A helical surface that mixes oily side chains with charges of both signs poses a double problem: a binder must cover the nonpolar groups while leaving each charge with a partner or access to water. The target here, a type II toxin-antitoxin system RelE/ParE family toxin, presented such a surface to a 93-residue minibinder.

Target sequence: MGYSVRFTQYARNDLARLYDWLLQRAESGFTVVERALQAIRDGVTVLALAPLSCRKAVPADPFLRELVIGFGASGYVLLFEVESNQVVTVLAVRHQREDDYH

Starting binder sequence: ELPTPKEAKKVLKKLAKEVKKASKKGKYDPKARYVLRDKNGNEYRLPVHVFVDEDGNTKKDAEKKLLLGIRLYLAIFGTEEELKKYEEELKKQ

Backbone model:
Amino acid sequence: MGYSVRFTQYARNDLARLYDWLLQRAESGFTVVERALQAIRDGVTVLALAPLSCRKAVPADPFLRELVIGFGASGYVLLFEVESNQVVTVLAVRHQREDDYH
Amino acid sequence: ELPTPKEAKKVLKKLAKEVKKASKKGKYDPKARYVLRDKNGNEYRLPVHVFVDEDGNTKKDAEKKLLLGIRLYLAIFGTEEELKKYEEELKKQ
Repeated sequence: MGYSVRFTQYARNDLARLYDWLLQRAESGFTVVERALQAIRDGVTVLALAPLSCRKAVPADPFLRELVIGFGASGYVLLFEVESNQVVTVLAVRHQREDDYH
Repeated sequence: ELPTPKEAKKVLKKLAKEVKKASKKGKYDPKARYVLRDKNGNEYRLPVHVFVDEDGNTKKDAEKKLLLGIRLYLAIFGTEEELKKYEEELKKQ
């Protein structure tokens, strides 16, 4: 039932850097890290159940979508593609904060 | 293979011994990683300096950080069932 969610190696590297950063910050408080973990779990569930309910990344491609994962004052955007009726592939993860654009 | 919650203290003691030995030999590596590998060959590399200082002492809350790192890895590469099962094991501690 639902979609199988896959991550490209690029997207896995993006997420590993997020988690690396979160693990380092655990010394200042685990509540923030637990909220981030829950937000990521909820996001993966959304992709597995209803990926086409997420906003389009570009207007011309109905299968290239973005999911915003927010936690605290920051967040991440998962760029993903709906490849088939049962497969979602996460292509990249980017930071949502306005000062992370480059 | 992922360490179980009961194995976390053993993993930390092993990491601490390795860091202490390396530091005494002048070979401390501040970029050393603890590597988790799943059945599909995916690697998740946790920085050892999060858990153990350069003198080989475990840091405050190192066990909680290691267990959190494993849960984060399961949230990405595992299934919700695997993550819930791991979390149930944590409650038994």

The starting binder met the target mainly through its second strand, the following loop, and its second and third helices. Facing them were the target's hydrophobic L15, Y19, L23, F30, V33 and L37, along with charged residues such as R12, D20, E34 and R41. All structures and binding changes described here are predictions of a computational model, not experimental observations. Each trial edited the best design so far and was compared with it, and edited positions always belong to the binder.

Trial 1 changed L to G at position 72, where the second helix touched the target's Y19, L23 and L37. The edit was predicted to destabilize the complex greatly, and the binder could no longer be placed reliably. Glycine probably both emptied a hydrophobic contact and loosened the helix.

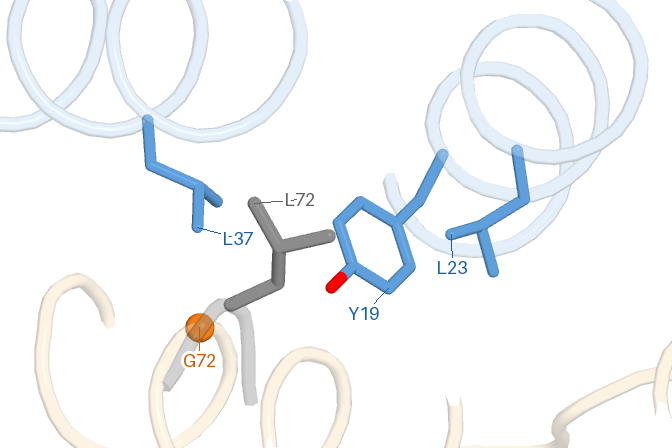
L to G at position 72, with the old side chain in gray, the new residue in orange, and the target's Y19, L23 and L37 in blue. These views use one predicted model apiece and draw its polar contacts as dashes; the text goes by what most predictions agree on, which may be fewer bonds.

Trial 2 changed K to L at position 59, a loop residue that only grazed the target's E27. The variant was predicted to bind more tightly and became the best design so far. Leucine made no lasting target contact, and the binder's K65 lost its salt bridge to that glutamate, so the contacts do not explain the gain.

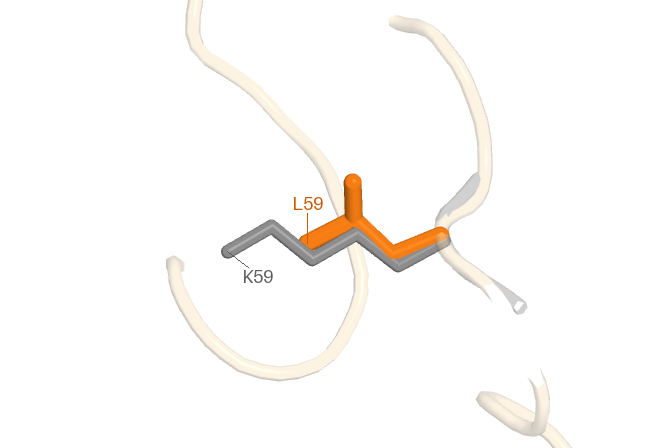
K to L at position 59, with the old binder laid onto the new pose and no target residue near enough to draw.

Trial 3 made two edits in the second helix, G to Q at position 69 and R to F at position 71. The glycine had no steady partner, while the arginine paired with the target's E34 and lay against its L37. The variant was far inferior by the score, with no dependable binding geometry. Crowding by glutamine or loss of the salt bridge could have been responsible.

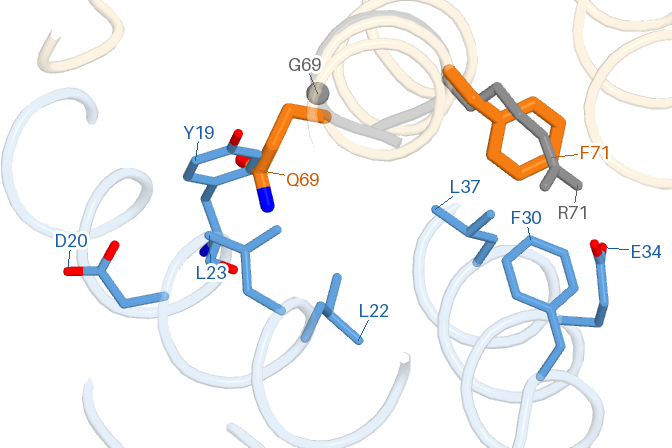
G to Q at position 69 and R to F at position 71, laid onto the earlier pose near target residues including Y19, L23, E34 and L37.

Trial 4 changed K to M at position 65, a second-helix residue then without a stable target contact. This was predicted to impair binding severely, and the pose became uncertain. Methionine is long like lysine but uncharged, so the charge may have mattered, although no contact showed how.

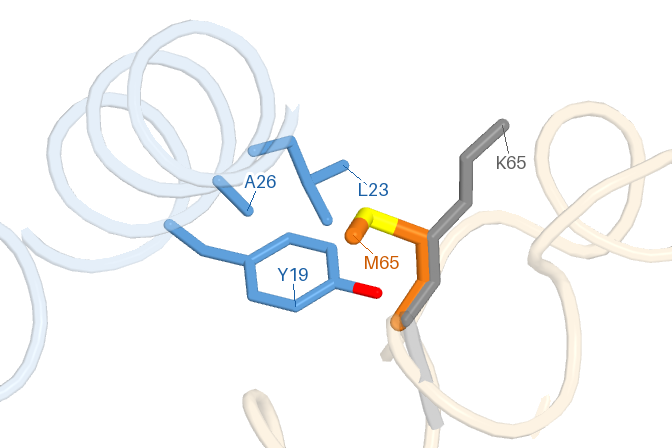
K to M at position 65, laid onto the earlier pose beside the target's Y19, L23 and A26.

Trial 5 changed G to L at position 69, where glycine had no persistent contact. The variant was predicted to bind far more weakly and found no convincing pose. Together with the glutamine variant, this suggests that there was little room for a side chain at this point on the helix.

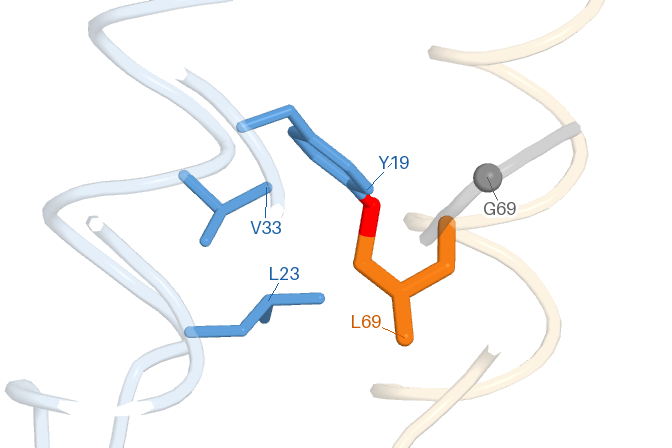
G to L at position 69, with the target's Y19, L23 and V33.

Trial 6 combined L to I at position 46, a strand residue with no steady contact, and L to Y at position 68, a helix residue touching the target's V33. The pair was predicted to destabilize the complex strongly, leaving its geometry unresolved. Tyrosine may have been too bulky, or isoleucine's branching near the backbone may have fitted poorly.

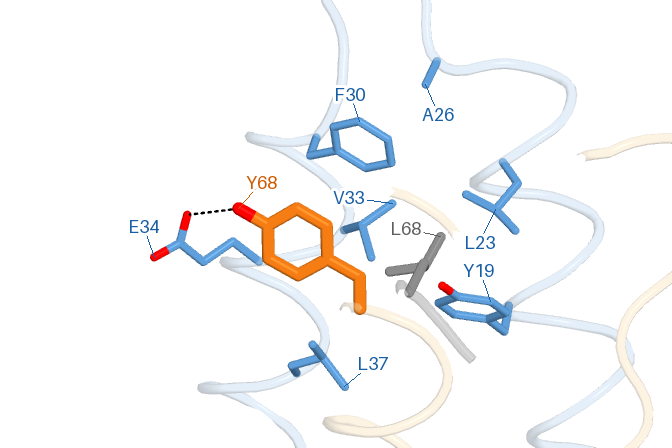
L to Y at position 68, among target residues including F30, V33 and L37.

Trial 7 changed Y to Q at position 44, where the second strand rested on the target's A16. The result was far inferior by the score, and no trustworthy pose emerged. A polar amide was probably a poor substitute for the ring as a cover for nonpolar surface.

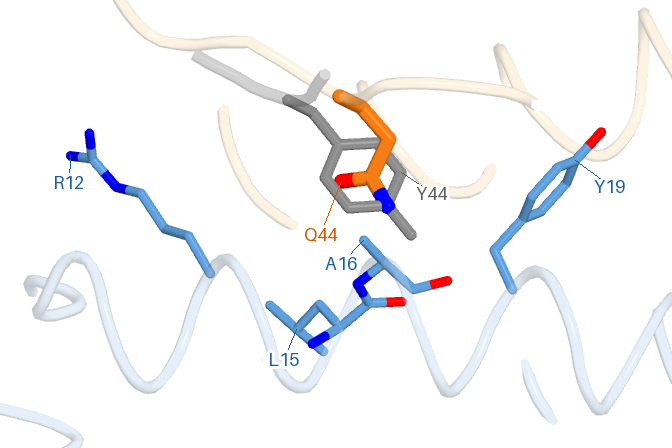
Y to Q at position 44, with the target's R12, L15, A16 and Y19.

Trial 8 changed R to D at position 71, replacing the arginine that bridged to the target's E34 and touched its L37. Binding was predicted to be greatly impaired, with no reliable placement. Aspartate would face the glutamate with a like charge and offer little nonpolar surface to the leucine, which plausibly outweighed any attraction to the target's nearby R41.

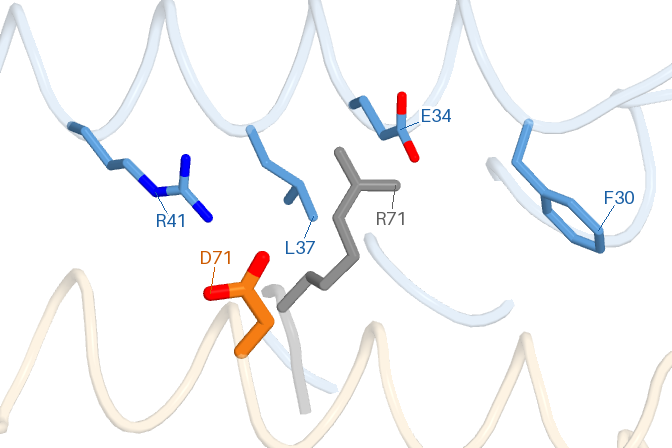
R to D at position 71, with the target's F30, E34, L37 and R41.

Trial 9 changed L to R at position 46, which had no consistent target partner. The variant was predicted to bind much more weakly, and its orientation was unclear. No lost contact accounts for this, but the leucine may have supported local packing that a long, charged side chain disrupted.

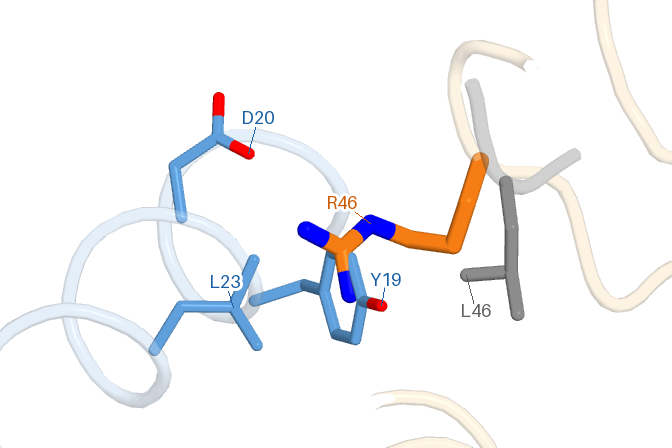
L to R at position 46, laid onto the earlier pose beside the target's Y19, D20 and L23.

Trial 10 changed L to M at position 68 and L to F at position 72. The first leucine touched the target's V33, and the second its Y19 and L37. The variant was inferior by the score. Methionine added the target's F30 and phenylalanine added its L18, L22 and I40, but the binder's Y44 lost contact with the target's A16. Extra bulk on the helix may have displaced the strand, though neither edit was isolated.

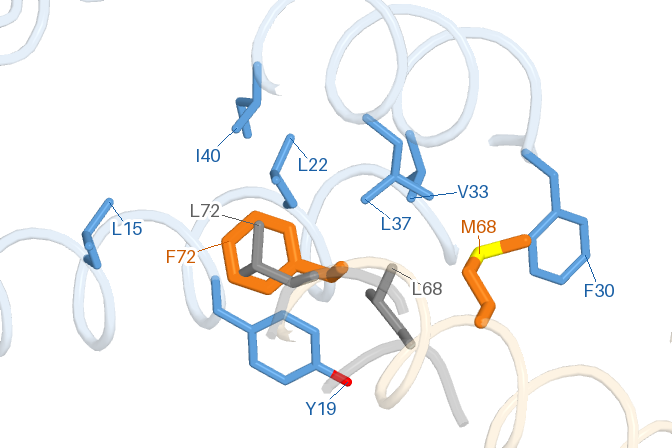
L to M at position 68 and L to F at position 72, among target residues including Y19, F30, V33 and L37.

Trial 11 paired K to I at position 65, still without a steady contact, with I to V at position 76, where the second helix met the target's L15. The edits were predicted to impair binding greatly, and no pose was well supported. A shorter reach at position 76 or a branched, uncharged residue at position 65 could each have contributed.

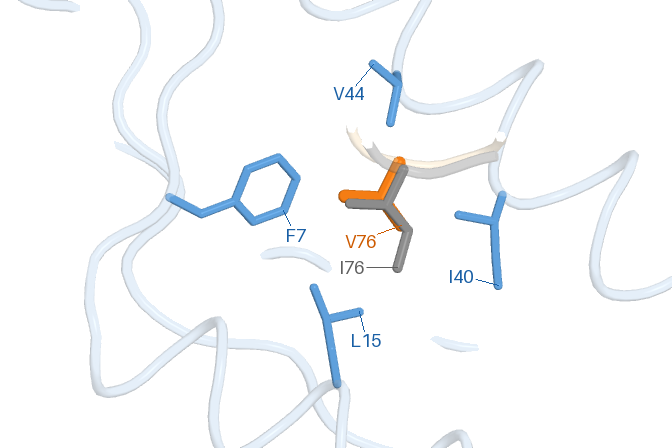
I to V at position 76, with the target's F7, L15, I40 and V44.

Trial 12 changed N to M at position 42 and L to A at position 46, two strand residues without lasting target contacts. The variant was far inferior by the score and could not be positioned with confidence. Every replacement at position 46 had fared badly, hinting at a structural role for leucine, although only arginine was tested alone.

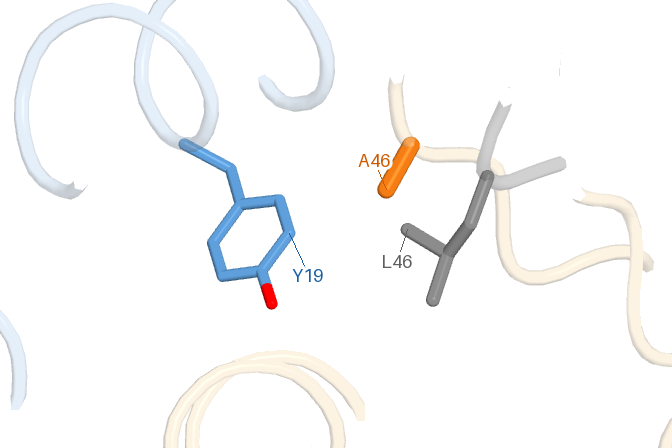
L to A at position 46, with the target's Y19.

Trial 13 changed R to P at position 45, another strand residue without a lasting target contact. The edit was predicted to stabilize the complex greatly and was carried forward. Proline had no steady partner either, but the binder's Y44 gained a hydrogen bond to the backbone of the target's Y19. The binder's P47 and A75 also settled against the target's Y19 and I40, respectively. Proline restricts backbone rotation, so it may have held the strand in a shape suited to the target.

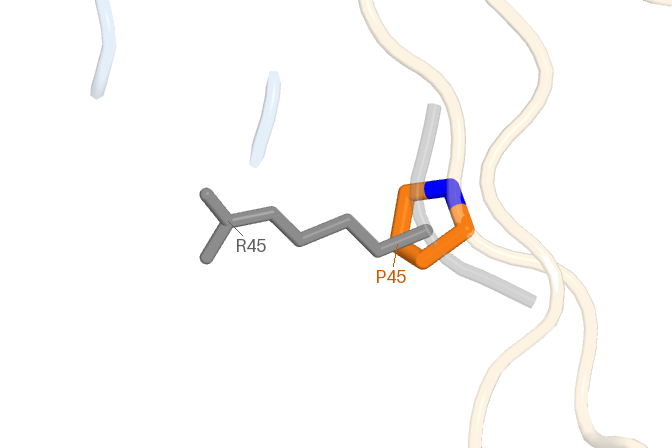
R to P at position 45, with no target residue near enough to draw.

Trial 14 changed Y to L at position 44 and F to M at position 77. By then the tyrosine touched the target's L15, A16 and Y19 and hydrogen-bonded to the backbone of L15 and Y19, while the phenylalanine, in the second helix, met the target's F7. The pair was predicted to improve binding and gave the new best design so far.

Leucine lay against the target's R12 and A16, and both the methionine and the binder's N42 reached that arginine. The backbone of the binder's E43 gained hydrogen bonds to the target's Q9 and R12, while the second helix lost contacts with the target's L18 and L22. A smaller residue that was still nonpolar may have let the strand approach more closely, but neither edit can be credited alone.

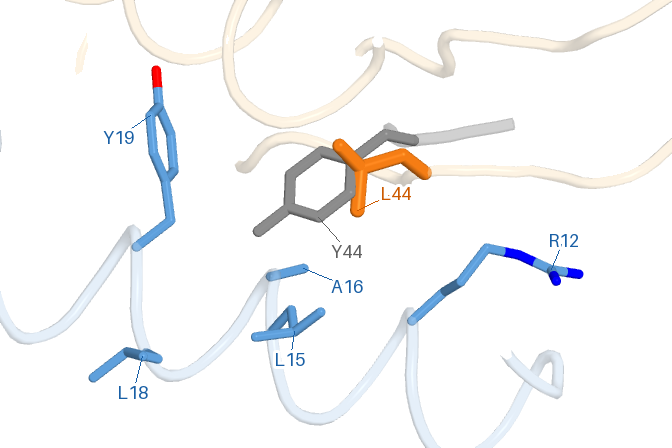
Y to L at position 44, with the target's R12, L15, A16, L18 and Y19.

Trial 15 changed K to I at position 65. The lysine now lay along the target's L23 and F30 and made a backbone hydrogen bond to its Y19. The variant was predicted to bind far more weakly, with no clear pose. Since methionine had also fared poorly, this position may need both a flexible stem and a charged tip.

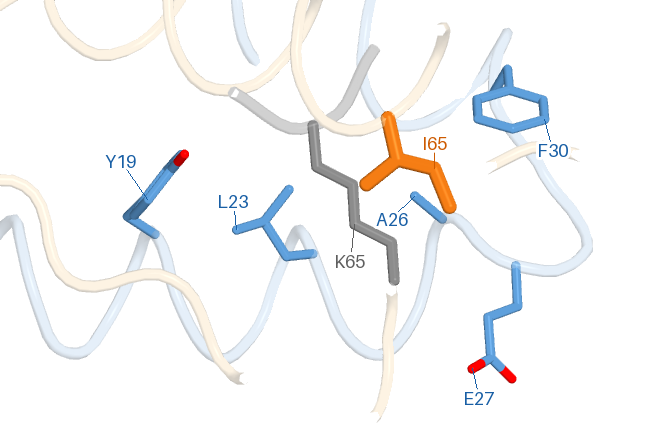
K to I at position 65, with the target's Y19, L23, A26, E27 and F30.

Trial 16 combined H to S at position 49 with I to V at position 76. The loop histidine hydrogen-bonded to the target's D20, and the isoleucine touched its F7, R12 and L15. The pair was predicted to destabilize the complex severely. Serine held no contact, valine no longer reached the target's R12, and the binder's N42 and E43 lost their contacts. One or both replacements were probably too short.

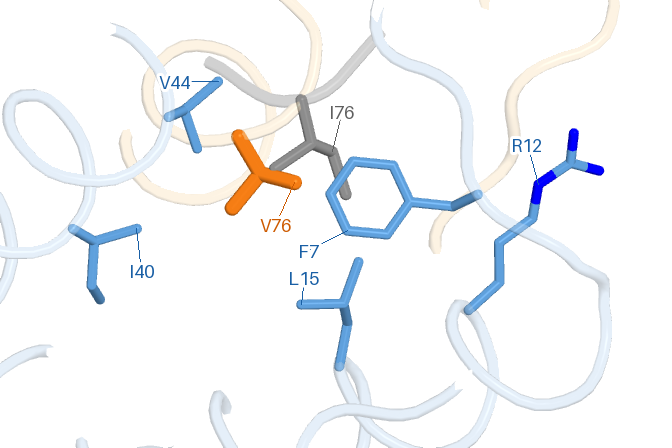
I to V at position 76, with the target's F7, R12, L15, I40 and V44.

Trial 17 changed V to R at position 50, a loop residue resting on the target's L23. The variant was far inferior by the score. Arginine kept that contact and formed a salt bridge with the target's D20, but the strand lost contacts with the target's Q9 and R12. Accommodating the new pair may have shifted the binder at the strand's expense.

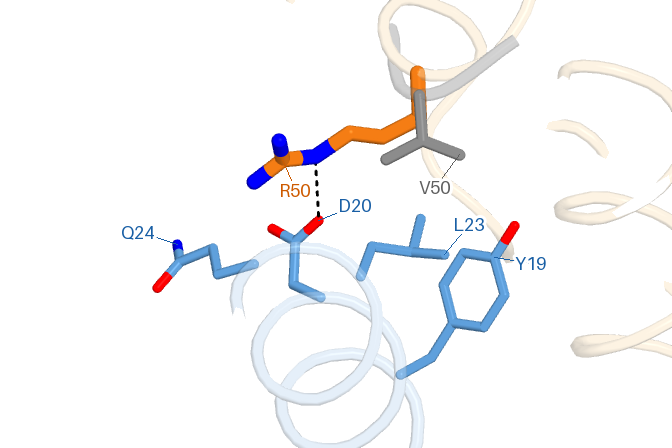
V to R at position 50, with the target's Y19, D20, L23 and Q24.

Trial 18 changed N to E at position 42, which leaned on the target's R12. The edit was predicted to impair binding greatly. Glutamate formed a salt bridge with that arginine and some hydrophobic contacts appeared elsewhere, but the binder's E43, L44 and P47 lost contacts with the target's Q9, R12 and D20, respectively. The charge pair apparently did not repay the disturbance to the strand.

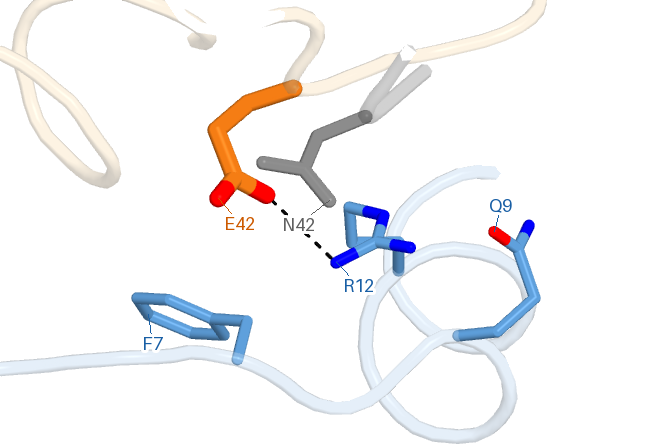
N to E at position 42, with the target's F7, Q9 and R12.

Trial 19 changed P to R at position 45, where proline had come to touch the target's A16. The variant was predicted to bind much more weakly. Arginine only brushed the target's Q9 and A16, and despite new hydrophobic contacts elsewhere, the binder's N42 and E43 lost their hold on the target. This supports the inference that proline organized the strand.

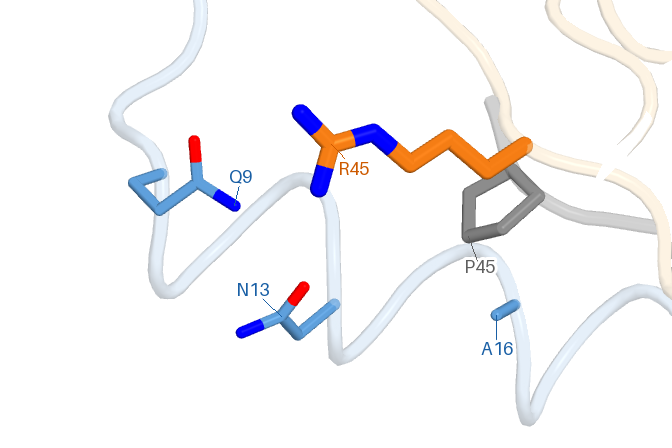
P to R at position 45, with the target's Q9, N13 and A16.

The best design overall came from trial 14. It carried Y to L at position 44, R to P at position 45, K to L at position 59 and F to M at position 77. It was far superior to the start by the score, and its interface was predicted with confidence.

Final binder sequence: ELPTPKEAKKVLKKLAKEVKKASKKGKYDPKARYVLRDKNGNELPLPVHVFVDEDGNTLKDAEKKLLLGIRLYLAIMGTEEELKKYEEELKKQ

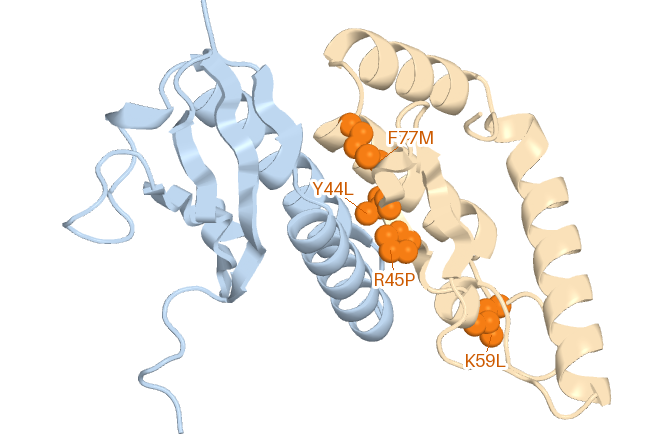
The final complex, with the target in pale blue, the binder in pale orange, and side chains that differ from the start as orange spheres.

Against this target, the predictions favor a binder helix with medium-sized aliphatic side chains: L68 against the target's F30 and V33, L72 against its Y19 and L37, and I76 against its F7, R12 and L15. On the same helix they favor glycine at position 69, lysine at position 65, and arginine at position 71 to pair with the target's E34. The binder's E80 and E87 paired with the target's R41, though neither was varied.

Along the binder's strand and loop, the predictions favor proline at position 45, nonpolar residues at positions 44, 46, 50 and 59, and asparagine at position 42. Histidine at position 49 and methionine at position 77 have support only from paired edits. The predictions argue against hollowing out or crowding the hydrophobic center, removing the positive charges at positions 65 and 71, and adding salt bridges that cost the strand its contacts with the target's Q9 and R12.